Substitutions in a minibinder against a Thiomicrospira isomerase

The target is 1-(5-phosphoribosyl)-5-((5-phosphoribosylamino)methylideneamino)imidazole-4-carboxamide isomerase from Thiomicrospira, possibly a single domain of it.

Target sequence: MSSMPVVTDIKIKQKSCLLVASFNTGEVFEYSFEYLRVFSPSAEVTGHTPDQAVLQLNKQKVNIEGIVPVGNYAIQIHFNDGHNSGIYSWDTLYSLGKNYQTNWQDYLAKVAKIAQSKVENKQGQTP

Starting binder sequence: ENDSEFTMPLQGMSERLQRRYRRYVERVKRDHPGMSSRGKRRAFYRNYRMLQREQAAEDAAAAQ

Predicted complex (target, then binder):
């Protein structure tokens, strides 16, 4: 029996800003373009070590302009902001799909903390 | 609406056709840097659909 999830097709819903991946397991996951950009597996985003990951901000309007298959194991996503160094293996896409809610909530919490810090700094200093 | 959804089947596309597509994407970006993102996207989807048809024709011939 199959032991590894494999993507069988990709759908791009451009107006909805969604990438939809169908797996050979029968599972189907939807990924917002922003989510894929924020969680891109490229070194530019993840850094060279886990503690060097760079929080990606202001990606709400990013769009996918191209998808390039890489062998039989991954896709490269070309975003309209010029980011194209992320290679999303089937393992990466599966993990991102399964963990979408947790990953996205963690991201939003980090963004909210940064926005709160900026408001406090701009309004002068707390004592 | 017609450009609102693009489907890219990943199984069955030969490595040869995948390489042709990758090279097409690279060529368009190199030779047409002023093309809009929408324009690039439309060119890429059109080219990939053409290659899908080529793969399907090859598969049909092999099934004979």
């Amino acid at each position: 029996m199959s032991s590894m999830p494999v993507v069988t097709d990709i759908k791009i819903k451009q107006k909805s800003c969604l990438l939809v991946a169908s797996f050979n397991t029968g599972e189907v996951f939807e990924y917002s373009f922003e989510y894929l950009r924020v969680f891109s597996p490229s070194a530019e985003v993840t850094g060279h070590t886990p503690d060097q990951a760079v929080l990606q901000l202001n990606k709400q309007k990013v769009n996918i302009e191209g998808i390039v298959p890489v062998g039989n194991y991954a896709i490269q996503i070309h975003f309209n902001d010029g980011h194209n160094s992320g290679i999303y293996s089937w393992d990466t896409l599966y993990s991102l799909g399964k963990n979408y809610q947790t990953n996205w909530q963690d991201y939003l919490a980090k963004v909210a903390k940064i926005a709160q810090s900026k408001v406090e700094n701009k309004q002068g200093q707390t004592p | 609406e017609n450009d609102s959804e693009f489907t890219m089947p990943l199984q069955g596309m030969s490595e040869r056709l995948q390489r042709r597509y990758r090279r097409y994407v690279e060529r368009v970006k190199r030779d047409h840097p002023g093309m809009s993102s929408r324009g690039k996207r439309r060119a890429f989807y059109r080219n990939y659909r053409m290659l899908q048809r080529e793969q399907a024709a090859e598969d049909a011939a092999a099934a004979q």

All structures, and all judgments of whether a change strengthens, weakens or maintains binding, are computed rather than measured.

1. The substitution F6V, in the binder's strand, is computed to be neutral. Phenylalanine and valine make the same backbone hydrogen bond with target I12, which suggests that strand pairing matters more here than the aromatic ring. Elsewhere, binder K40 gains a salt bridge with target E65, while binder L10 leaves target P69 and binder Y45 loses its hydrogen bond to target Q14. The starting design remains the best design so far.

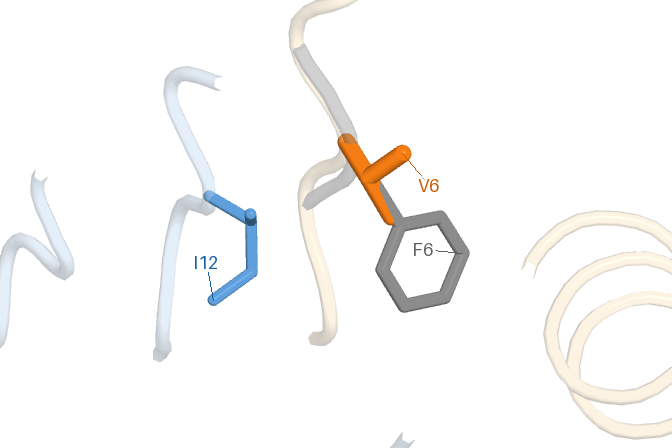
F6V beside target I12, with the old side chain in gray, the new one in orange and target residues in blue. The close-ups each come from a single predicted structure, whose polar contacts are dashed; the description keeps to bonds found in a majority of the models.

2. Together, R22M in the first helix and Y48N in the second are computed to be strongly unfavorable. Binder R22 originally packs against target V68, and binder Y48 against target P69, but the variant cannot be placed reliably on the target. Losing cover over this nonpolar patch is a plausible cause, although the two effects cannot be separated. Neither substitution is kept.

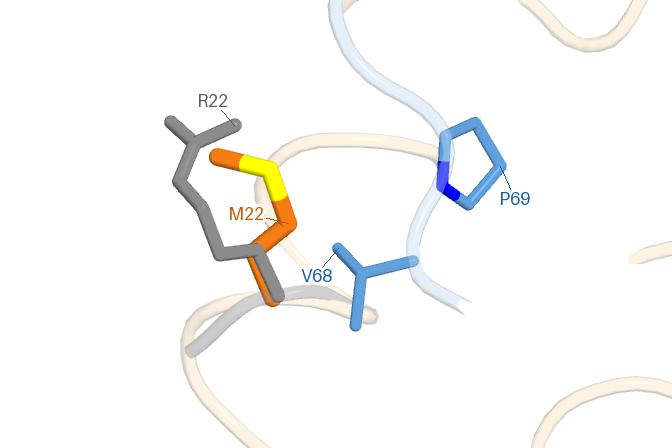
R22M near target V68 and P69, with the variant superimposed on the earlier design's pose.

3. E5Q, in the strand, leaves predicted binding essentially unchanged. The glutamate only grazes target K11, I12 and K13, whereas the uncharged glutamine packs against K13. Binder Y21 also gains a hydrogen bond to the backbone of target I67, and binder K40 a salt bridge with target E65. These additions bring no clear benefit, and E5 stays.

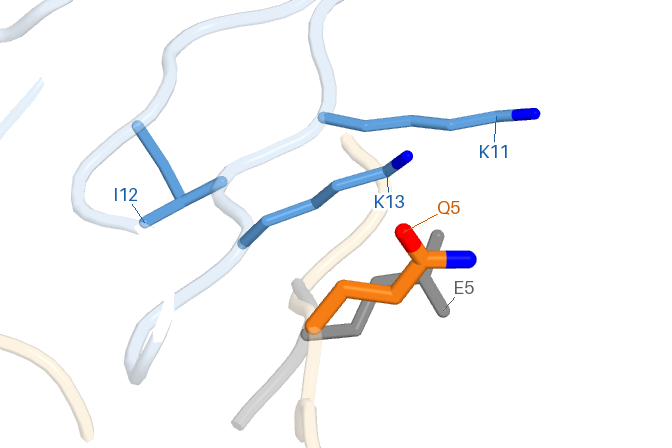
E5Q alongside target K11, I12 and K13.

4. For F6Y, the computed effect is strongly unfavorable. Binder F6 pairs through its backbone with target I12, but with tyrosine no dependable binding arrangement emerges. Since the smaller valine is tolerated, the site may lack room for the added hydroxyl, or a partner to satisfy it. Phenylalanine is retained.

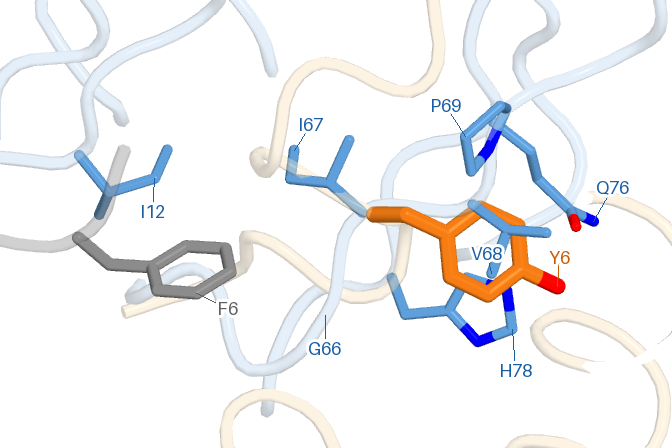
F6Y among target I12, G66 to P69, Q76 and H78, with the variant overlaid on the earlier design's pose.

5. A variant combining E5T in the strand with R41Y in the second helix is computed to be neutral. The threonine packs on target K13. The tyrosine gives up the arginine's contacts with target Q14, lies against target I12, E65 and G66, and makes a backbone hydrogen bond with E65. Binder D3 gains contacts with target K13 and K15, but hydrogen bonds from binder S37 to target E65 and binder Y45 to target Q14 disappear. Gains and losses appear to cancel, and the pair is not adopted.

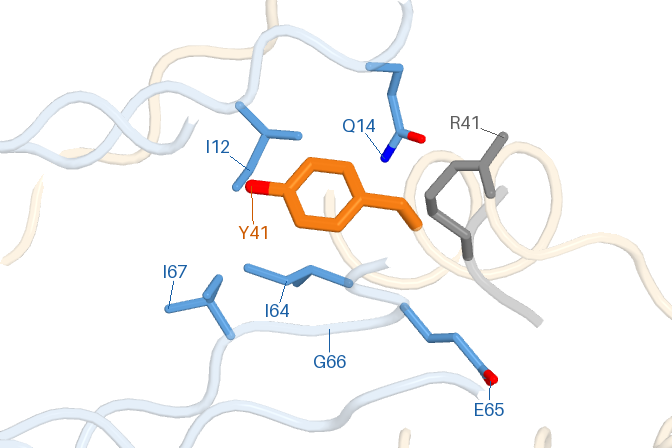
R41Y with target I12, Q14 and I64 to I67.

6. Y45L, in the second helix, makes no appreciable computed difference. Leucine cannot reproduce the tyrosine's hydrogen bond to target Q14 and finds no stable contact, and binder R41 stops packing on Q14. Meanwhile, binder D3 engages target K13, Q14 and K15, which may compensate. The starting design stands.

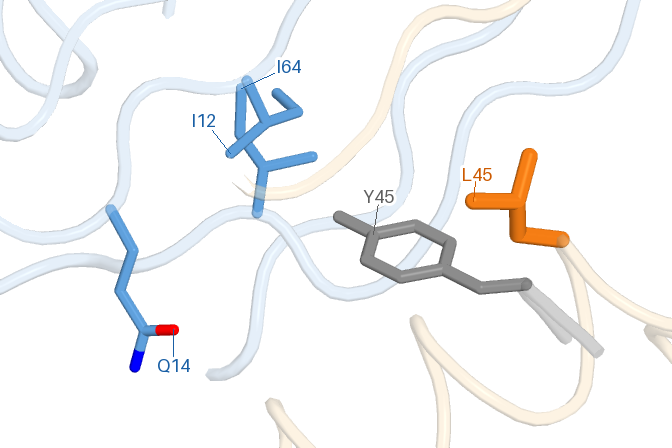
Y45L near target I12, Q14 and I64.

7. In the first helix, Y21W is computed to be strongly unfavorable. The tyrosine rests on target V68 and P69, whereas the tryptophan variant has no reliable position on the target. Both residues are aromatic, so the patch probably requires a particular ring size and shape. Y21 is kept.

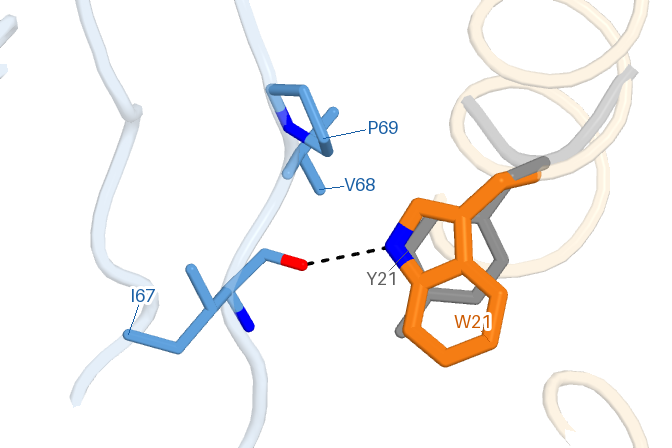
Y21W beside target I67, V68 and P69.

8. Pairing S4T, in the loop before the strand, with Y21R also proves strongly unfavorable in the computation. Binder S4 originally pairs with the backbone of target Q14 and packs on target K15, while Y21 covers target V68 and P69. The variant's own contacts are too uncertain to describe. A charged, flexible arginine seems a poor replacement for a ring on a nonpolar surface, but threonine may contribute as well. Both are discarded.

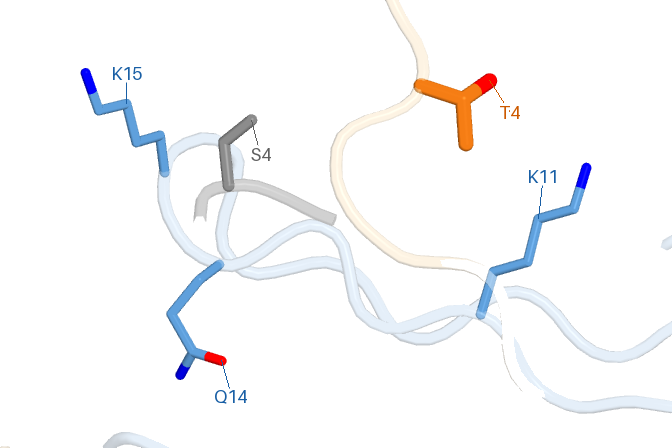
S4T near target K11, Q14 and K15, with the variant superimposed on the earlier design's pose.

9. F6W with R22K is computed to be strongly unfavorable, and neither is carried forward. The original residues pair with target I12 and pack on target V68, respectively, but the variant yields no trustworthy complex. Crowding by tryptophan would agree with the valine and tyrosine results at position 6. The lysine could also matter, since it preserves arginine's charge but not its shape.

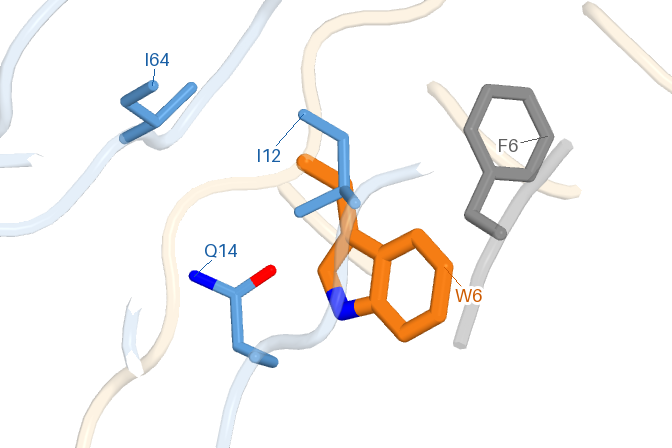
F6W near target I12, Q14 and I64, with the variant overlaid on the earlier design's pose.

10. The computed effect of P9L, at the end of the strand, is neutral. Both residues merely brush target T8 and D9, so the larger hydrophobic side chain apparently finds little to bury. Binder Q18 loses its hydrogen bond to the backbone of target G71, and binder Y48 its packing on target P69, without evident cost. Proline remains.

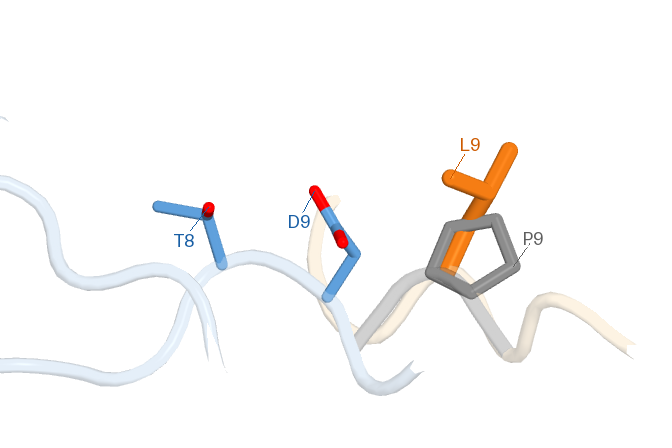
P9L next to target T8 and D9.

11. F44Y, in the second helix, is computed to be favorable. Either ring packs on target E65 and G66, where glycine's lack of a side chain lets a flat group approach the backbone. Binder D3 gains packing on target K13 and hydrogen bonds with the backbone of target Q14, while binder R41 loses its packing on Q14 and binder Y45 its hydrogen bond to it. The hydroxyl may suit the polar surroundings of E65, but the contacts do not clearly explain the gain. This variant becomes the best design so far.

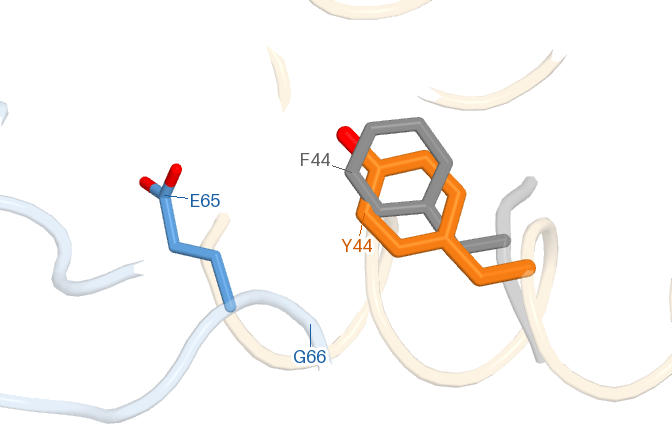
F44Y against target E65 and G66.

12. Adding S4D and Y45R gives a favorable computed result. In the F44Y design, binder S4 hardly reaches the target and Y45 has no persistent contact. D4 now takes over from binder D3, hydrogen-bonding with the backbones of target Q14 and K15 and packing on K15, whose positive charge may suit aspartate. R45 restores a hydrogen bond to Q14, while binder E5 packs on target K13 and binder R41 on Q14. Firmer engagement of this stretch plausibly explains the gain, though neither substitution is isolated. Both join F44Y in the best design so far.

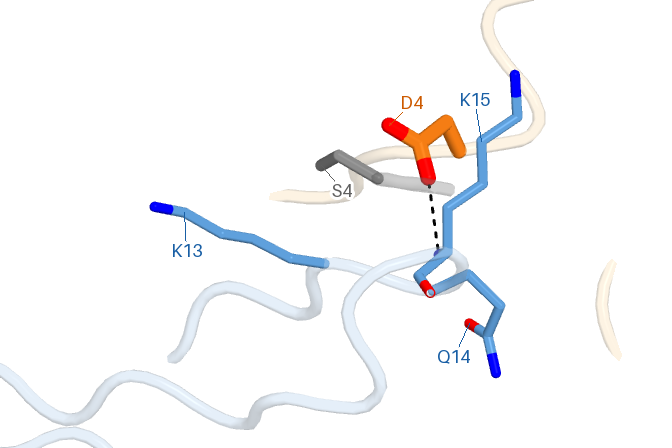
S4D beside target K13, Q14 and K15, with the old binder superimposed on the new pose.

13. L10I, in the loop after the strand, and Q52R, in the second helix, are jointly computed to be favorable. The isoleucine keeps the leucine's backbone hydrogen bond with target T8 and its packing on target T8, I10 and W90, exchanging target V7 for D9. Binder Q11 shifts from target T8 to V6 and the backbone of V7, and binder Q18 gains a hydrogen bond to the backbone of target G71. Position 52 makes no lasting contact with either residue. The branched isoleucine may seat the loop better, but an indirect effect of arginine cannot be excluded. Both are carried forward.

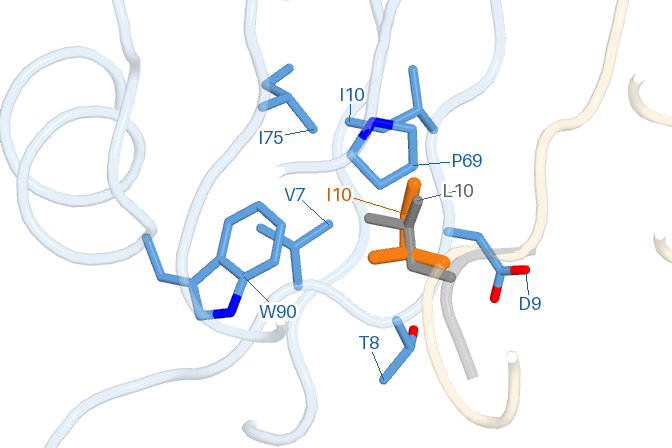
L10I among target V7 to I10, P69, I75 and W90.

14. Relative to this design, D3E in the opening loop with Q18M in the first helix is computed to be unfavorable. Position 3 only skims target Q14 in either form. Binder Q18 hydrogen-bonds to target N72 and the backbone of G71, whereas methionine, lacking the amide, retains only the packing on G71. Binder Q11 also leaves target V6. The missing polar contacts are a likely cause, and the pair is dropped.

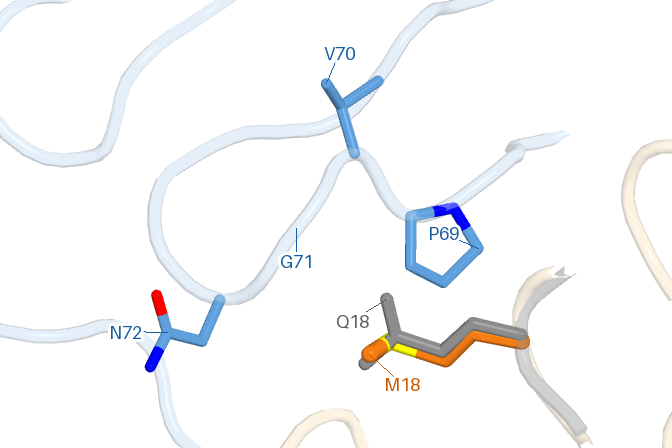
Q18M near target P69, V70, G71 and N72.

15. An unfavorable computed outcome also follows K29N in the first helix with Y44V. Asparagine preserves the lysine's hydrogen bond to target H78, but valine scarcely reaches target E65 and G66, which the tyrosine covers. Binder M8, I10 and Y48 lose packing on target I10, D9 and P69, respectively, although binder Q18 gains P69. Removing the ring is the more apparent explanation, though it is not tested alone. K29 and Y44 stay.

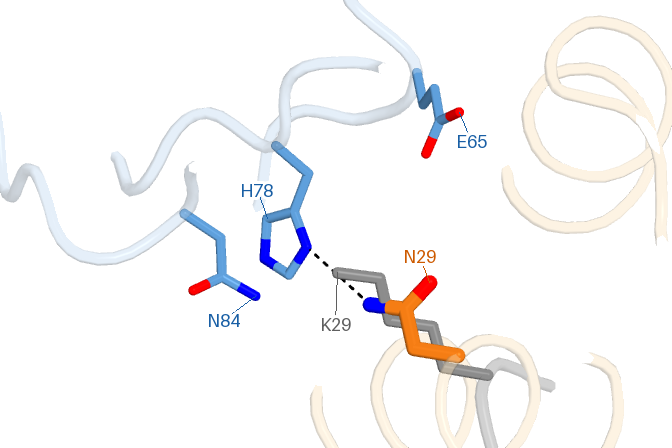
K29N with target E65, H78 and N84.

16. D3E combined with G39A, in the second helix, is computed to be neutral. Position 3 loses its marginal contact with target Q14, and position 39 has no steady contact before or after. This tolerance of D3E suggests that Q18M is the costly substitution in variant 14. The best design so far is unchanged.

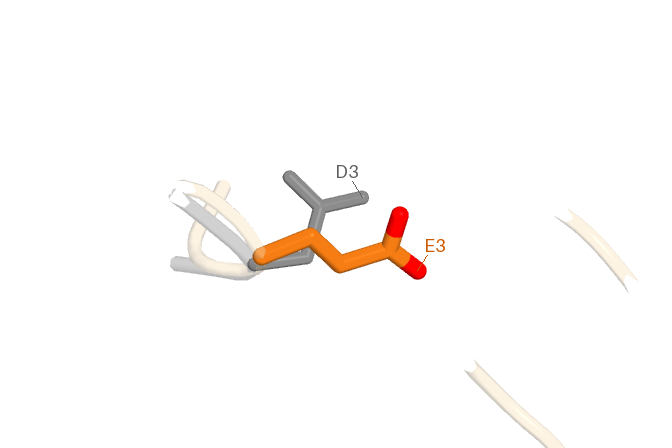
D3E, with no target residue close enough to be drawn.

17. Y21N with Y48W is computed to be unfavorable. The small, polar asparagine barely reaches target V68 and P69, on which the tyrosine packs, while tryptophan maintains the contact of binder Y48 with P69. The penalty therefore probably arises at position 21, in keeping with the other replacements there, although tryptophan may share in it. Neither is retained.

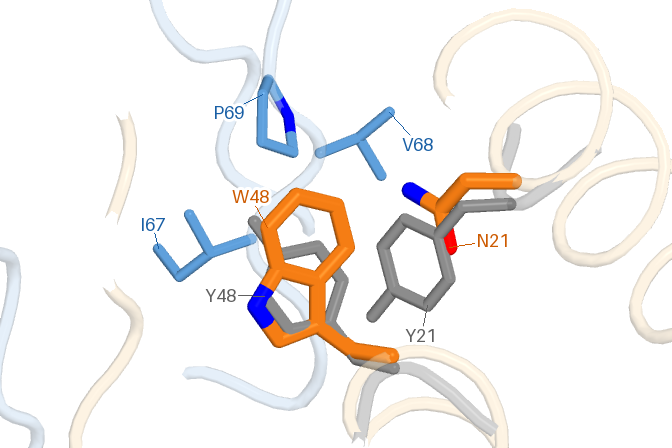
Y21N and Y48W around target I67, V68 and P69.

The best design overall is variant 13, which carries S4D, L10I, F44Y, Y45R and Q52R. Its predicted binding is far better than that of the starting design, and its interface is modelled with confidence.

Final binder sequence: ENDDEFTMPIQGMSERLQRRYRRYVERVKRDHPGMSSRGKRRAYRRNYRMLRREQAAEDAAAAQ

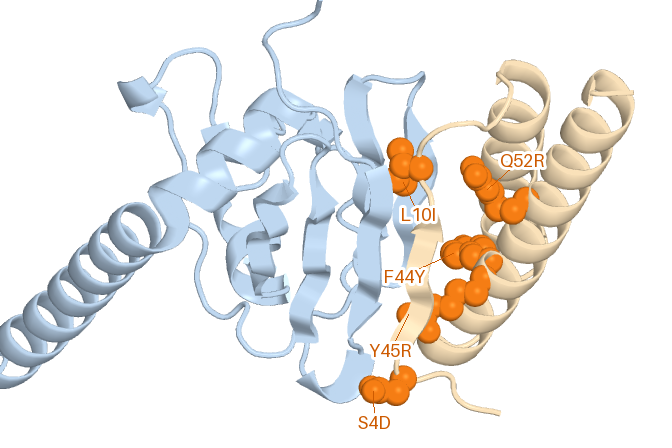
The final complex, with the target in pale blue, the binder in pale orange and side chains that differ from the start as orange spheres.

The predictions favor a binder that pairs its backbone along the target, with binder positions 4, 6, 8 and 10 meeting target Q14, I12, I10 and T8. Position 6 accepts phenylalanine or valine, and binder M8 and I10 supply hydrophobic packing toward target I67, P69 and W90. On the helices, the predictions favor tyrosine at 21 over target V68 and P69, supported by binder R22, V25 and Y48, and an aromatic ring at 44, preferably tyrosine, over target E65 and G66. Polar side chains suit the margins: binder D4 beside target K15, R41 and R45 at target Q14, Q18 at target G71 and N72, S37 at target E65, and K29 at target H78. Binder positions 3, 5, 9 and 39 appear tolerant.

The clearest substitutions to avoid are tyrosine at 6 and tryptophan at 21. On the weaker evidence of paired changes, the predictions also disfavor tryptophan at 6, arginine or asparagine at 21, replacing R22, and removing the ring at 44 or the amide at 18.